# A nanobody against a family 4 glycosyltransferase from Methanosarcinales

The target was a glycosyltransferase family 4 protein from the archaeal order Methanosarcinales, and the sequence used may represent only one domain of it. The binding site comprised a β-strand near the N-terminus, the loop following it and neighbouring helical surface. The binder was a nanobody (VHH) of 126 residues.

Target sequence: MRILMLNYEYPPLGGGGSNACKYILKEFAKKNLEVDLVTSSSVNTFETEKMGSTISIYKLPVNKKDIHYWTQREIITYSLKAHSFIKNITKFRGSCS

Starting nanobody: DVQLVESGGGLVQAGGSLRVSCAASGRTSIILATGWFRQAPGKEREFVAAILSPYGGTYYADSVKGRFTISRDSAKNTVYLQMNSLKPEDTAVYYCAAGKQLIIIDSKLYFAAKYWGQGTQVTVSS

Predicted complex (target, then binder):
């Protein structure tokens, strides 16, 4: 079973909702569930993070100006980049299967 | 800070069609996904369909694929669910939901909705 999560907020971006996302990922990691999270980068470059052996976090640049406020343009940028990224996600997992 | 209002529910015969609408107001710029859930009497609420912001994709429950179409009019902040080839088992209260997170497991969508509408009744008679 492989889980794909889309959430444009992940710490340090956002507030309570982004903290809930991190908590959920920690619970998935405890259960050894394979998860890809596609979220946004706070530093406006593509970044990756691992959590345990089964969680991969992909942080897409969205031209973020303020880590606590989201504009409609930033969310649309995320949506476009996430859609494109999901088509190519196997490249980043190193898997042909 | 986001309000969702459904409309367009009603009574329709099996094989018929109906379109329900979800008008969003308030701070809608923070929403990544808008979708539909339904709840039949005595059953748990189940996912029907979702659409990402204007440039993302659409997702459907297996039970409605090919029969239902979700779409958006961004100028009106309104999401539509066109329901064709309706069956008595589609009878339910249909809820509009919106959120900032989408979860997909083996092509099934699990939607962590934060904002909910009041629901609109769809009744499909045999």
């Amino acid at each position: 079973m492989r889980i794909l999560m889309l959430n444009y907020e992940y710490p340090p971006l956002g507030g309570g909702g982004s903290n809930a996302c991190k908590y959920i990922l920690k619970e998935f990691a405890k259960k050894n569930l394979e998860v890809d999270l596609v979220t946004s980068s706070s530093v406006n470059t593509f970044e990756t993070e691992k959590m345990g052996s089964t969680i991969s976090i992909y942080k897409l640049p969205v031209n973020k100006k303020d880590i606590h406020y989201w504009t409609q343009r930033e969310i649309i940028t995320y949506s476009l980049k996430a859609h494109s990224f999901i088509k190519n996600i196997t490249k980043f997992r190193g898997s042909c299967s | 800070d986001v309000q969702l209002v459904e409309s367009g529910g009603g009574l329709v015969q099996a094989g018929g069609s109906l379109r329900v609408s979800c008008a969003a107001s308030g701070r809608t710029s923070i929403i990544l996904a808008t979708g539909w859930f339904r709840q039949a009497p005595g059953k748990e609420r189940e996912f029907v369909a979702a659409i990402l912001s204007p440039y993302g994709g659409t997702y459907y429950a297996d039970s409605v694929k090919g029969r239902f179409t979700i779409s958006r009019d961004s100028a009106k902040n309104t999401v539509y669910l066109q329901m064709n080839s309706l069956k008595p088992e589609d009878t339910a209260v249909y809820y509009c939901a919106a959120g900032k997170q989408l979860i997909i497991i083996d092509s099934k969508l699990y939607f962590a909705a934060k904002y909910w509408g009041q629901g609109t009744q769809v009744t499909v008679s045999s």

All structures here were predicted, and every change in binding reflects a computer model's assessment of them rather than a measurement. Residues are numbered sequentially along each chain, not by an antibody scheme.

In the starting model, the nanobody's CDR3 lay along the target strand, with Leu102 and Ile104 making backbone hydrogen bonds to target Leu6 and Leu4, respectively. CDR1 met target Tyr8, Gln72 and Tyr78, while CDR2 reached target Leu6 and the helix around Ser79. Each variant was made from, and compared with, the best design up to that point, called the template.

## I105V

Shortening Ile105 in CDR3 to valine was predicted to be tolerated, and the template stayed as it was. Both side chains packed against target Met1 and Ile3. Valine keeps the β-branched, nonpolar character of isoleucine, so the missing carbon apparently contributed little at this end of the strand.

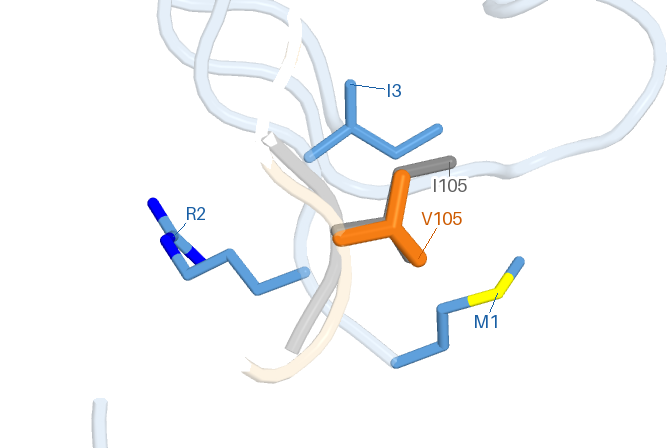
The I105V site, with the old side chain in gray, the new one in orange and target Met1, Arg2 and Ile3 in blue. Here and below, any dashes link polar atoms that lie close in one sampled model; only those that persist from model to model count as bonds in the text.

## L52V + Q101D

This pair, in CDR2 and CDR3, scored below the template and was dropped. Leu52 had rested on target Leu6, and Gln101 had both packed against and hydrogen-bonded to target Asn7. The variant could not be placed reliably on the target, so its contacts are unknown. A shorter hydrophobic side chain or a new negative charge beside the strand could each have been responsible.

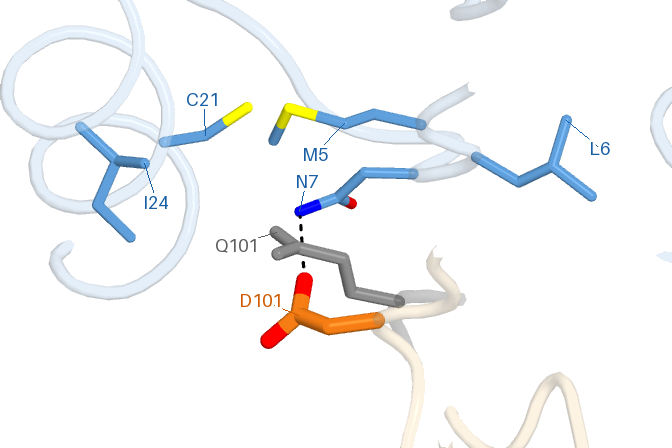
Q101D shown with target Met5, Leu6, Asn7, Cys21 and Ile24.

## I104L

Replacing CDR3 Ile104 with leucine left predicted binding essentially unchanged, and the mutation was not adopted. Leucine preserved the backbone hydrogen bond and side-chain packing with target Leu4, while nanobody Asp106 gained a hydrogen bond to the backbone of target Arg2. Backbone pairing uses atoms common to both isomers, which may explain why either served.

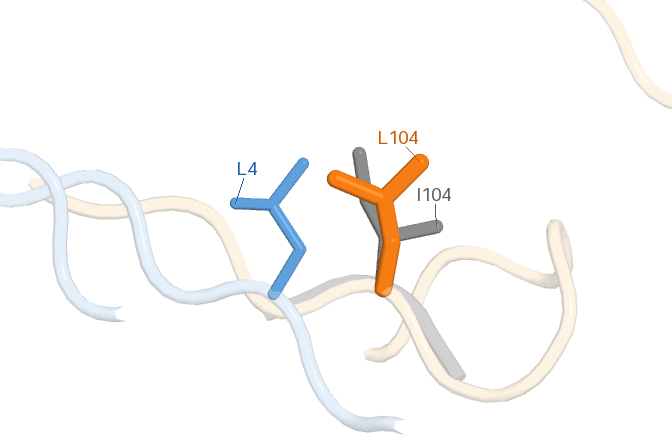
I104L beside target Leu4.

## S29F + P54I

Together, S29F in CDR1 and P54I in CDR2 were predicted to boost binding greatly, and this variant became the template. Ser29 had touched only target Gln72, whereas Phe29 spread across Thr71, Gln72 and Ile75. Pro54 had made no persistent contact, but Ile54 packed on target Ser79 and His83. The nanobody also shifted, bringing its Tyr55 against target His83 and taking its Asp106 away from target Met1.

Both new side chains offered more nonpolar surface to the helical part of the site, a plausible source of the gain. Their contributions could not be separated from each other or from the shift.

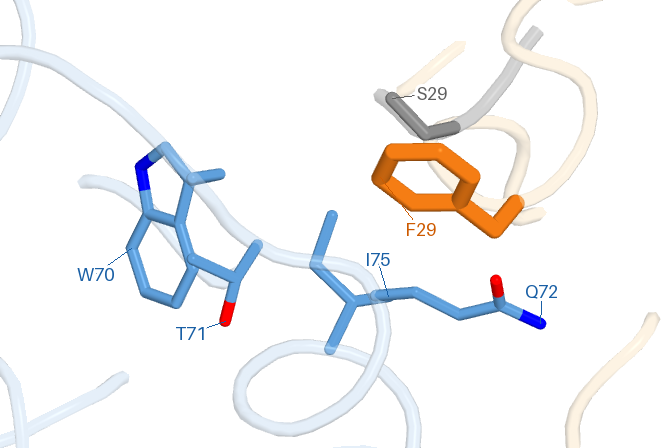
S29F with target Trp70, Thr71, Gln72 and Ile75.

## L32F

Enlarging CDR1 Leu32 to phenylalanine was predicted to be severely damaging, so leucine stayed. Leu32 had packed against target Tyr8 and Tyr78. The ring kept those partners and added Ser79, and nanobody Asp106 gained hydrogen bonding to the backbone of target Arg2. The contacts therefore did not explain the loss. One possibility is that a rigid ring fitted poorly in a space that suited leucine.

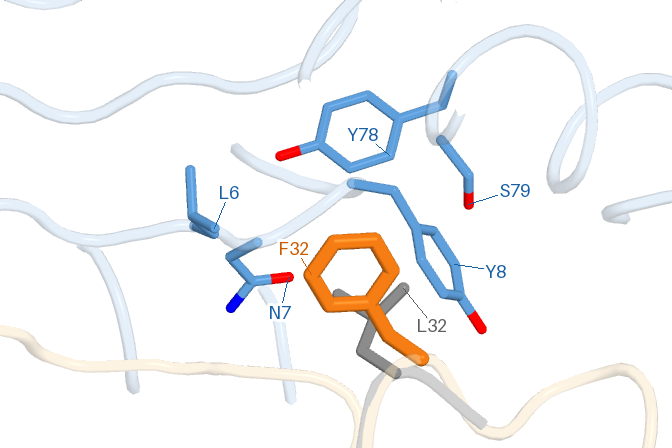
L32F among target Leu6, Asn7, Tyr8, Tyr78 and Ser79.

## L32F + S53F

Combining L32F with S53F in CDR2 ranked lower than the template, and neither was kept. Phe32 retained leucine's contacts with target Tyr8 and Tyr78 and also reached Ile75. Position 53 had no lasting contact as either serine or phenylalanine. Nanobody Ile30 lost its backbone hydrogen bond to target Tyr8, and Tyr55 moved from target His83 to Ile86, suggesting that the added bulk unsettled both loops.

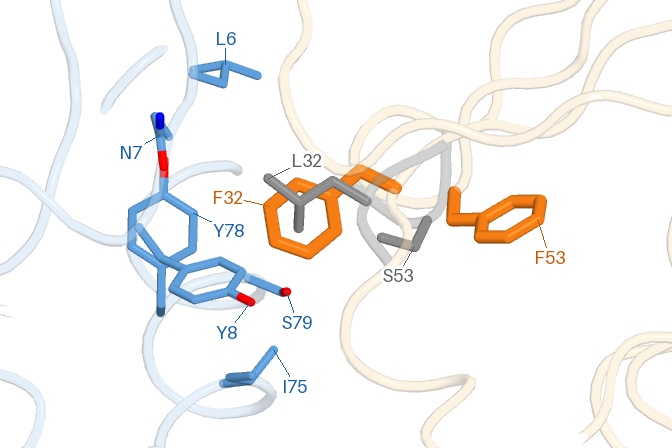
L32F + S53F, shown with target Leu6, Asn7, Tyr8, Ile75, Tyr78 and Ser79.

## I105P

Proline at CDR3 position 105 was predicted to diminish binding and was discarded. Ile105 had contacted target Met1 and Ile3, while proline touched only Met1. Proline also lacks an amide hydrogen and restricts the backbone. That may have mattered more than the lost contact, since the neighbouring nanobody residue, Ile104, paired with the target strand.

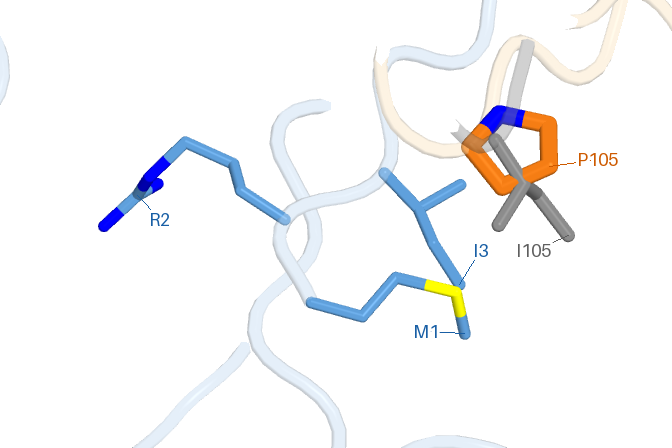
I105P near target Met1, Arg2 and Ile3.

## I31W + K100G

The variant carrying I31W in CDR1 and K100G in CDR3 scored far below the template and was set aside. Ile31 had no stable target contact, but Lys100 had packed on target Tyr8 and formed a salt bridge with Glu9. No dependable binding arrangement emerged for the variant. Glycine could supply neither of lysine's interactions and may have loosened CDR3, although the bulky tryptophan could also have been at fault.

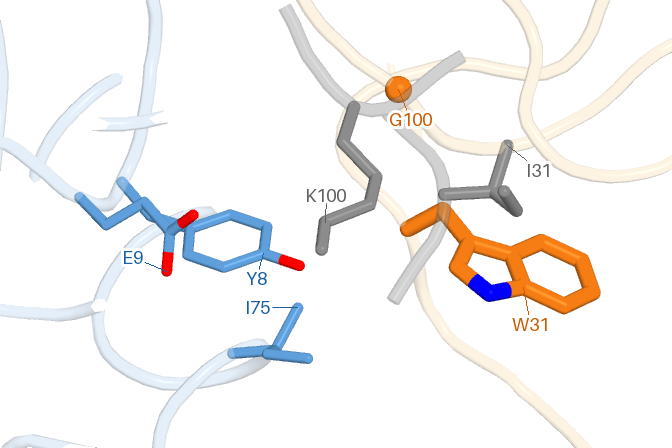
I31W + K100G, with target Tyr8, Glu9 and Ile75.

## L102V + I105L

These CDR3 mutations were predicted to be advantageous, and both entered the template. Val102 kept the backbone hydrogen bond to target Leu6 but gave up leucine's packing on it. Leu105 touched target Met1 without reaching Ile3, as isoleucine had.

The reduced packing offered no explanation for the gain. Valine favors β-strand geometry and may have supported the pairing, but neither mutation was tested alone. The result did show that a design could rank higher without the contact between position 105 and target Ile3.

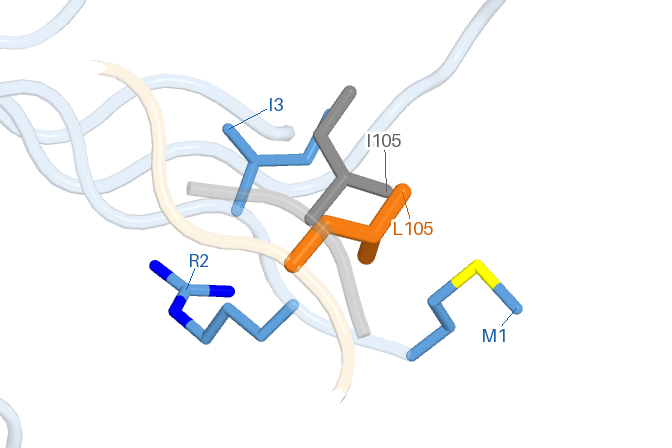
I105L alongside target Met1, Arg2 and Ile3.

## I31W + L32F

Placing I31W and L32F side by side in CDR1 ranked much lower, leaving the template in place. Trp31 merely grazed target Tyr8, where Ile31 had made no regular contact. Phe32 packed on target Leu6, Tyr8 and Tyr78, as Leu32 did in this template.

The surrounding loop lost interactions: Arg27 no longer hydrogen-bonded to the backbone of target Trp70, Phe29 left target Thr71, and Ile30 lost its backbone hydrogen bond to target Tyr8. Crowding within CDR1 was a likely cause, consistent with the earlier Phe32 variants.

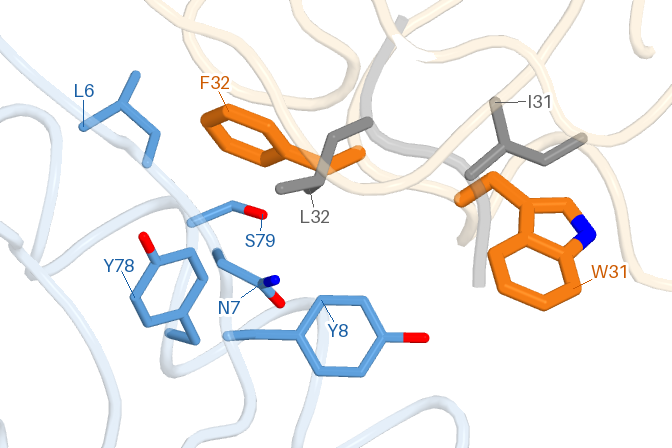
I31W + L32F, shown with target Leu6, Asn7, Tyr8, Tyr78 and Ser79.

## I31W + Y55I

Pairing I31W with Y55I in CDR2 was predicted to diminish binding, and the variant was not retained. Like isoleucine before it, Trp31 found no steady partner. Ile55 took over the tyrosine's packing on target His83, but neighbouring Ile54 lost its own contact with that histidine. An aromatic residue at position 55 may have positioned CDR2 better, though a cost from tryptophan could not be excluded.

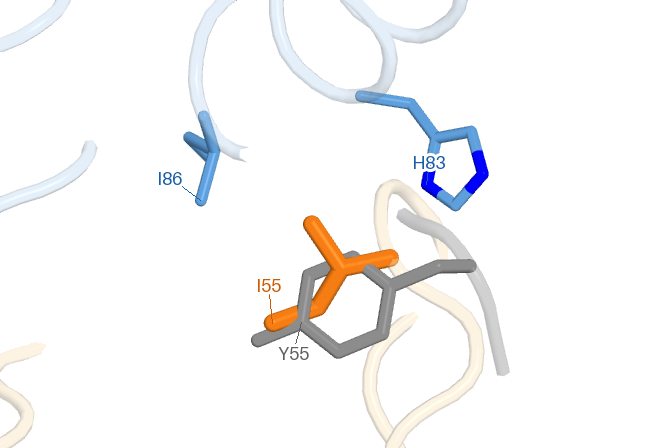
Y55I with target His83 and Ile86.

## K100N

Exchanging CDR3 Lys100 for asparagine scored above the template and was carried forward. Lysine had formed a salt bridge with target Glu9; asparagine instead hydrogen-bonded to target Asn7 and packed on Tyr8. Elsewhere, nanobody Arg27, Gln101 and Ile103 gained packing on target Tyr69, Cys21 and Phe28, respectively, while Leu32 lost touch with target Leu6.

This single mutation showed that the salt bridge was dispensable in the model. Exposed ion pairs often contribute little because water competes for both charges, and the short, neutral amide may have seated CDR3 more closely against the strand.

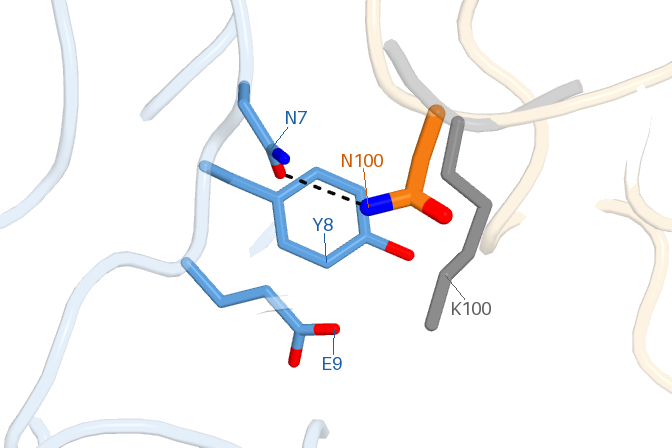
K100N next to target Asn7, Tyr8 and Glu9.

## F29S + Y55G

Removing the rings at CDR1 position 29 and CDR2 position 55 was predicted to be strongly damaging, so both were restored. Ser29 kept target Gln72 but lost Thr71 and Ile75, and Gly55 only brushed target His83, on which tyrosine had packed. Nanobody Asn100 also lost its hydrogen bond to target Asn7, although Val102 gained packing on target Leu6. The result fitted a need for broad coverage of the helical surface, without showing which ring mattered more.

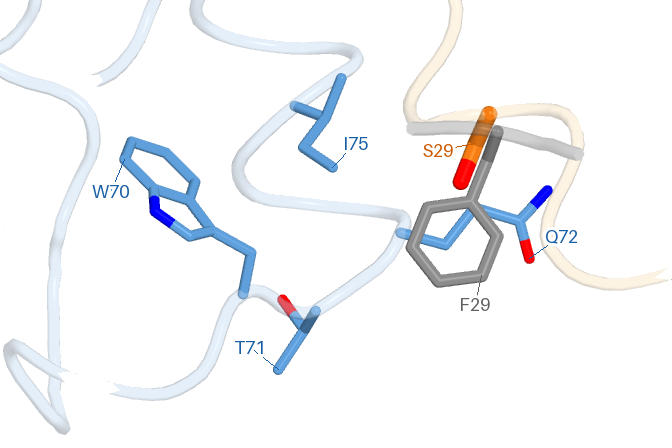
F29S with target Trp70, Thr71, Gln72 and Ile75.

## N100G + L105I

This CDR3 pair ranked far below the template and was abandoned. Gly100 made only glancing contact with target Leu6, Asn7 and Tyr8, in place of asparagine's hydrogen bond and packing. Ile105 touched target Met1 and Ile3, as Leu105 did in this template. Nanobody Gln101 and Ile103 lost their contacts with target Cys21 and Phe28, which had appeared with K100N. Glycine was thus the likelier cause, though its effect was not isolated.

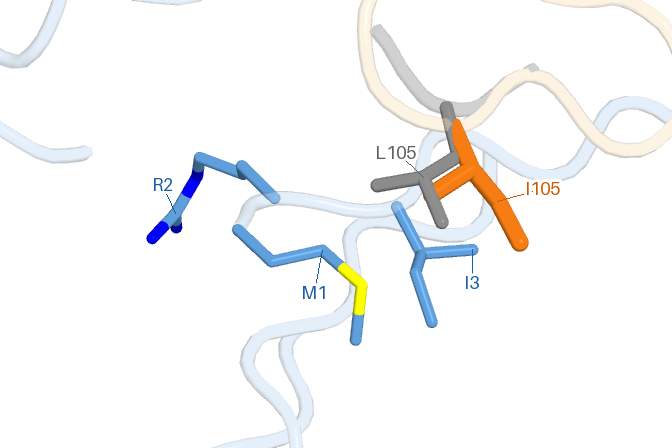
L105I beside target Met1, Arg2 and Ile3.

## I54W

Tryptophan in place of CDR2 Ile54 was predicted to diminish binding sharply and was rejected. Both residues packed on target Leu6, Ser79 and His83, so the larger ring gained no new partner. In CDR3, Val102 picked up target Leu6, but Ile103 lost target Met5 and Phe28, and Leu105 lost target Ile3. The indole may have acted as a wedge, disturbing the fit of CDR3 some distance away.

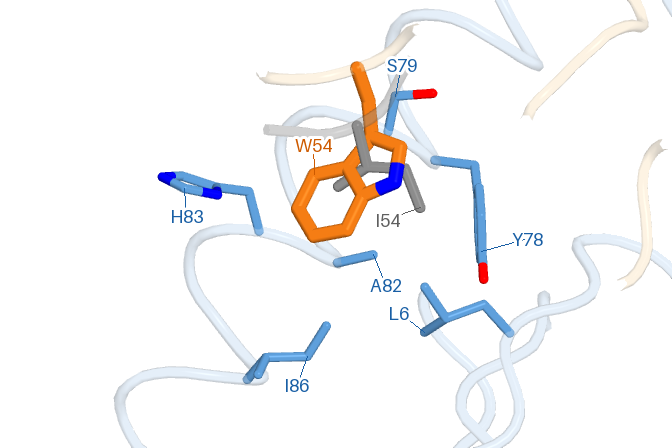
I54W among target Leu6, Tyr78, Ser79, Ala82, His83 and Ile86.

## I103P

Substituting proline for CDR3 Ile103 scored below the template, which was kept. Isoleucine had packed on target Met5 and Phe28, whereas proline only skimmed Ile3, Leu4 and Met5. Nanobody Gln101 gained contact with target Met5, and Leu32 lost target Tyr78. Proline probably cost hydrophobic packing while constraining the backbone between the strand-pairing residues Val102 and Ile104.

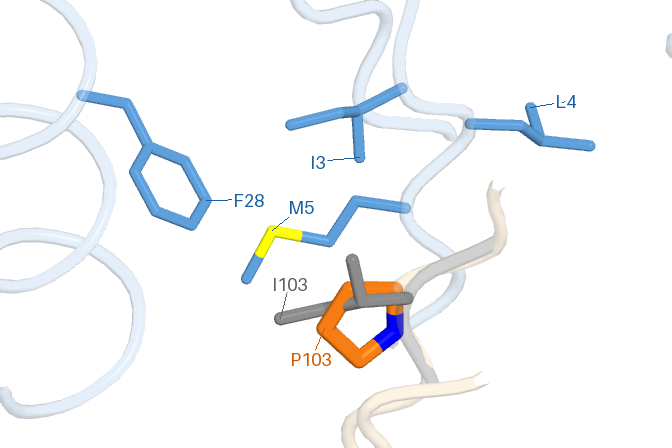
I103P with target Ile3, Leu4, Met5 and Phe28.

## I30S + Y55G

The combination of I30S in CDR1 and Y55G in CDR2 ranked lower and was not taken up. Ser30 preserved the backbone hydrogen bond to target Tyr8 but lost isoleucine's packing on target Ile75. Gly55 again scarcely reached target His83, which tyrosine had covered. Either loss of packing could have contributed. The decline was smaller than with F29S + Y55G on the same template, suggesting that the Phe29 side chain mattered more than that of Ile30.

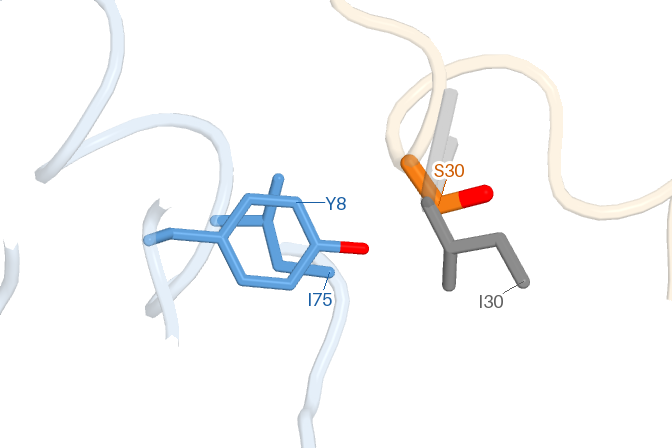
I30S near target Tyr8 and Ile75.

## The resulting design

The best design overall carried S29F + P54I + K100N + L102V + I105L. It ranked far above the starting nanobody in predicted binding, and its interface was modelled with confidence.

Final nanobody: DVQLVESGGGLVQAGGSLRVSCAASGRTFIILATGWFRQAPGKEREFVAAILSIYGGTYYADSVKGRFTISRDSAKNTVYLQMNSLKPEDTAVYYCAAGNQVIILDSKLYFAAKYWGQGTQVTVSS

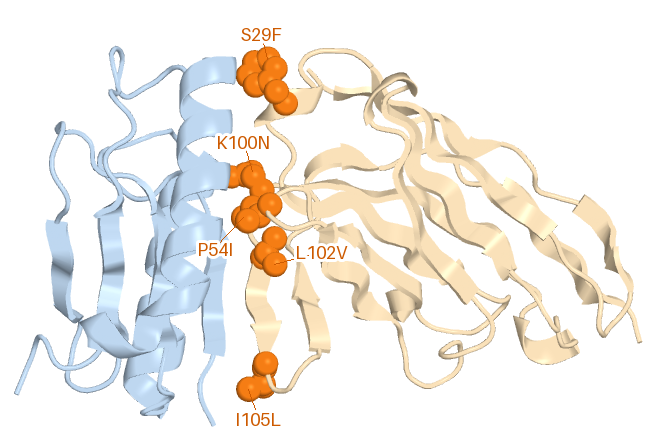
The whole final complex, with the target in pale blue, the nanobody in pale orange and side chains that differ from the start as orange spheres.

## What this target wants from a binder

The predictions favored an extended CDR3 paired with the target strand, through backbone hydrogen bonds from nanobody positions 102 and 104 to target Leu6 and Leu4. Aliphatic side chains suited this stretch: valine at 102, isoleucine at 103 against target Met5 and Phe28, either isoleucine or leucine at 104, and leucine at 105, where valine had also matched isoleucine. Neutral amides at 100 and 101 hydrogen-bonded to target Asn7, and asparagine at 100 was preferred to a lysine paired with target Glu9.

On the helical side, the models favored hydrophobic coverage of the appropriate size. Nanobody Phe29 lay across target Thr71, Gln72 and Ile75, with Ile30 also covering Ile75 and bonding through its backbone to target Tyr8. Nanobody Leu32 fitted against target Tyr8 and Tyr78, while Ile54 and Tyr55 shared target His83.

The clearest changes to avoid, each unfavorable on its own in the predictions, were phenylalanine at 32, tryptophan at 54 and proline at 103 or 105. Tryptophan at 31, glycine at 55 or 100, serine at 30 and the L52V + Q101D pair also appeared only in lower-ranked variants, though none of these mutations was tested singly. Extra bulk was favored only where the target seemed to have room for it and the strand pairing remained well seated.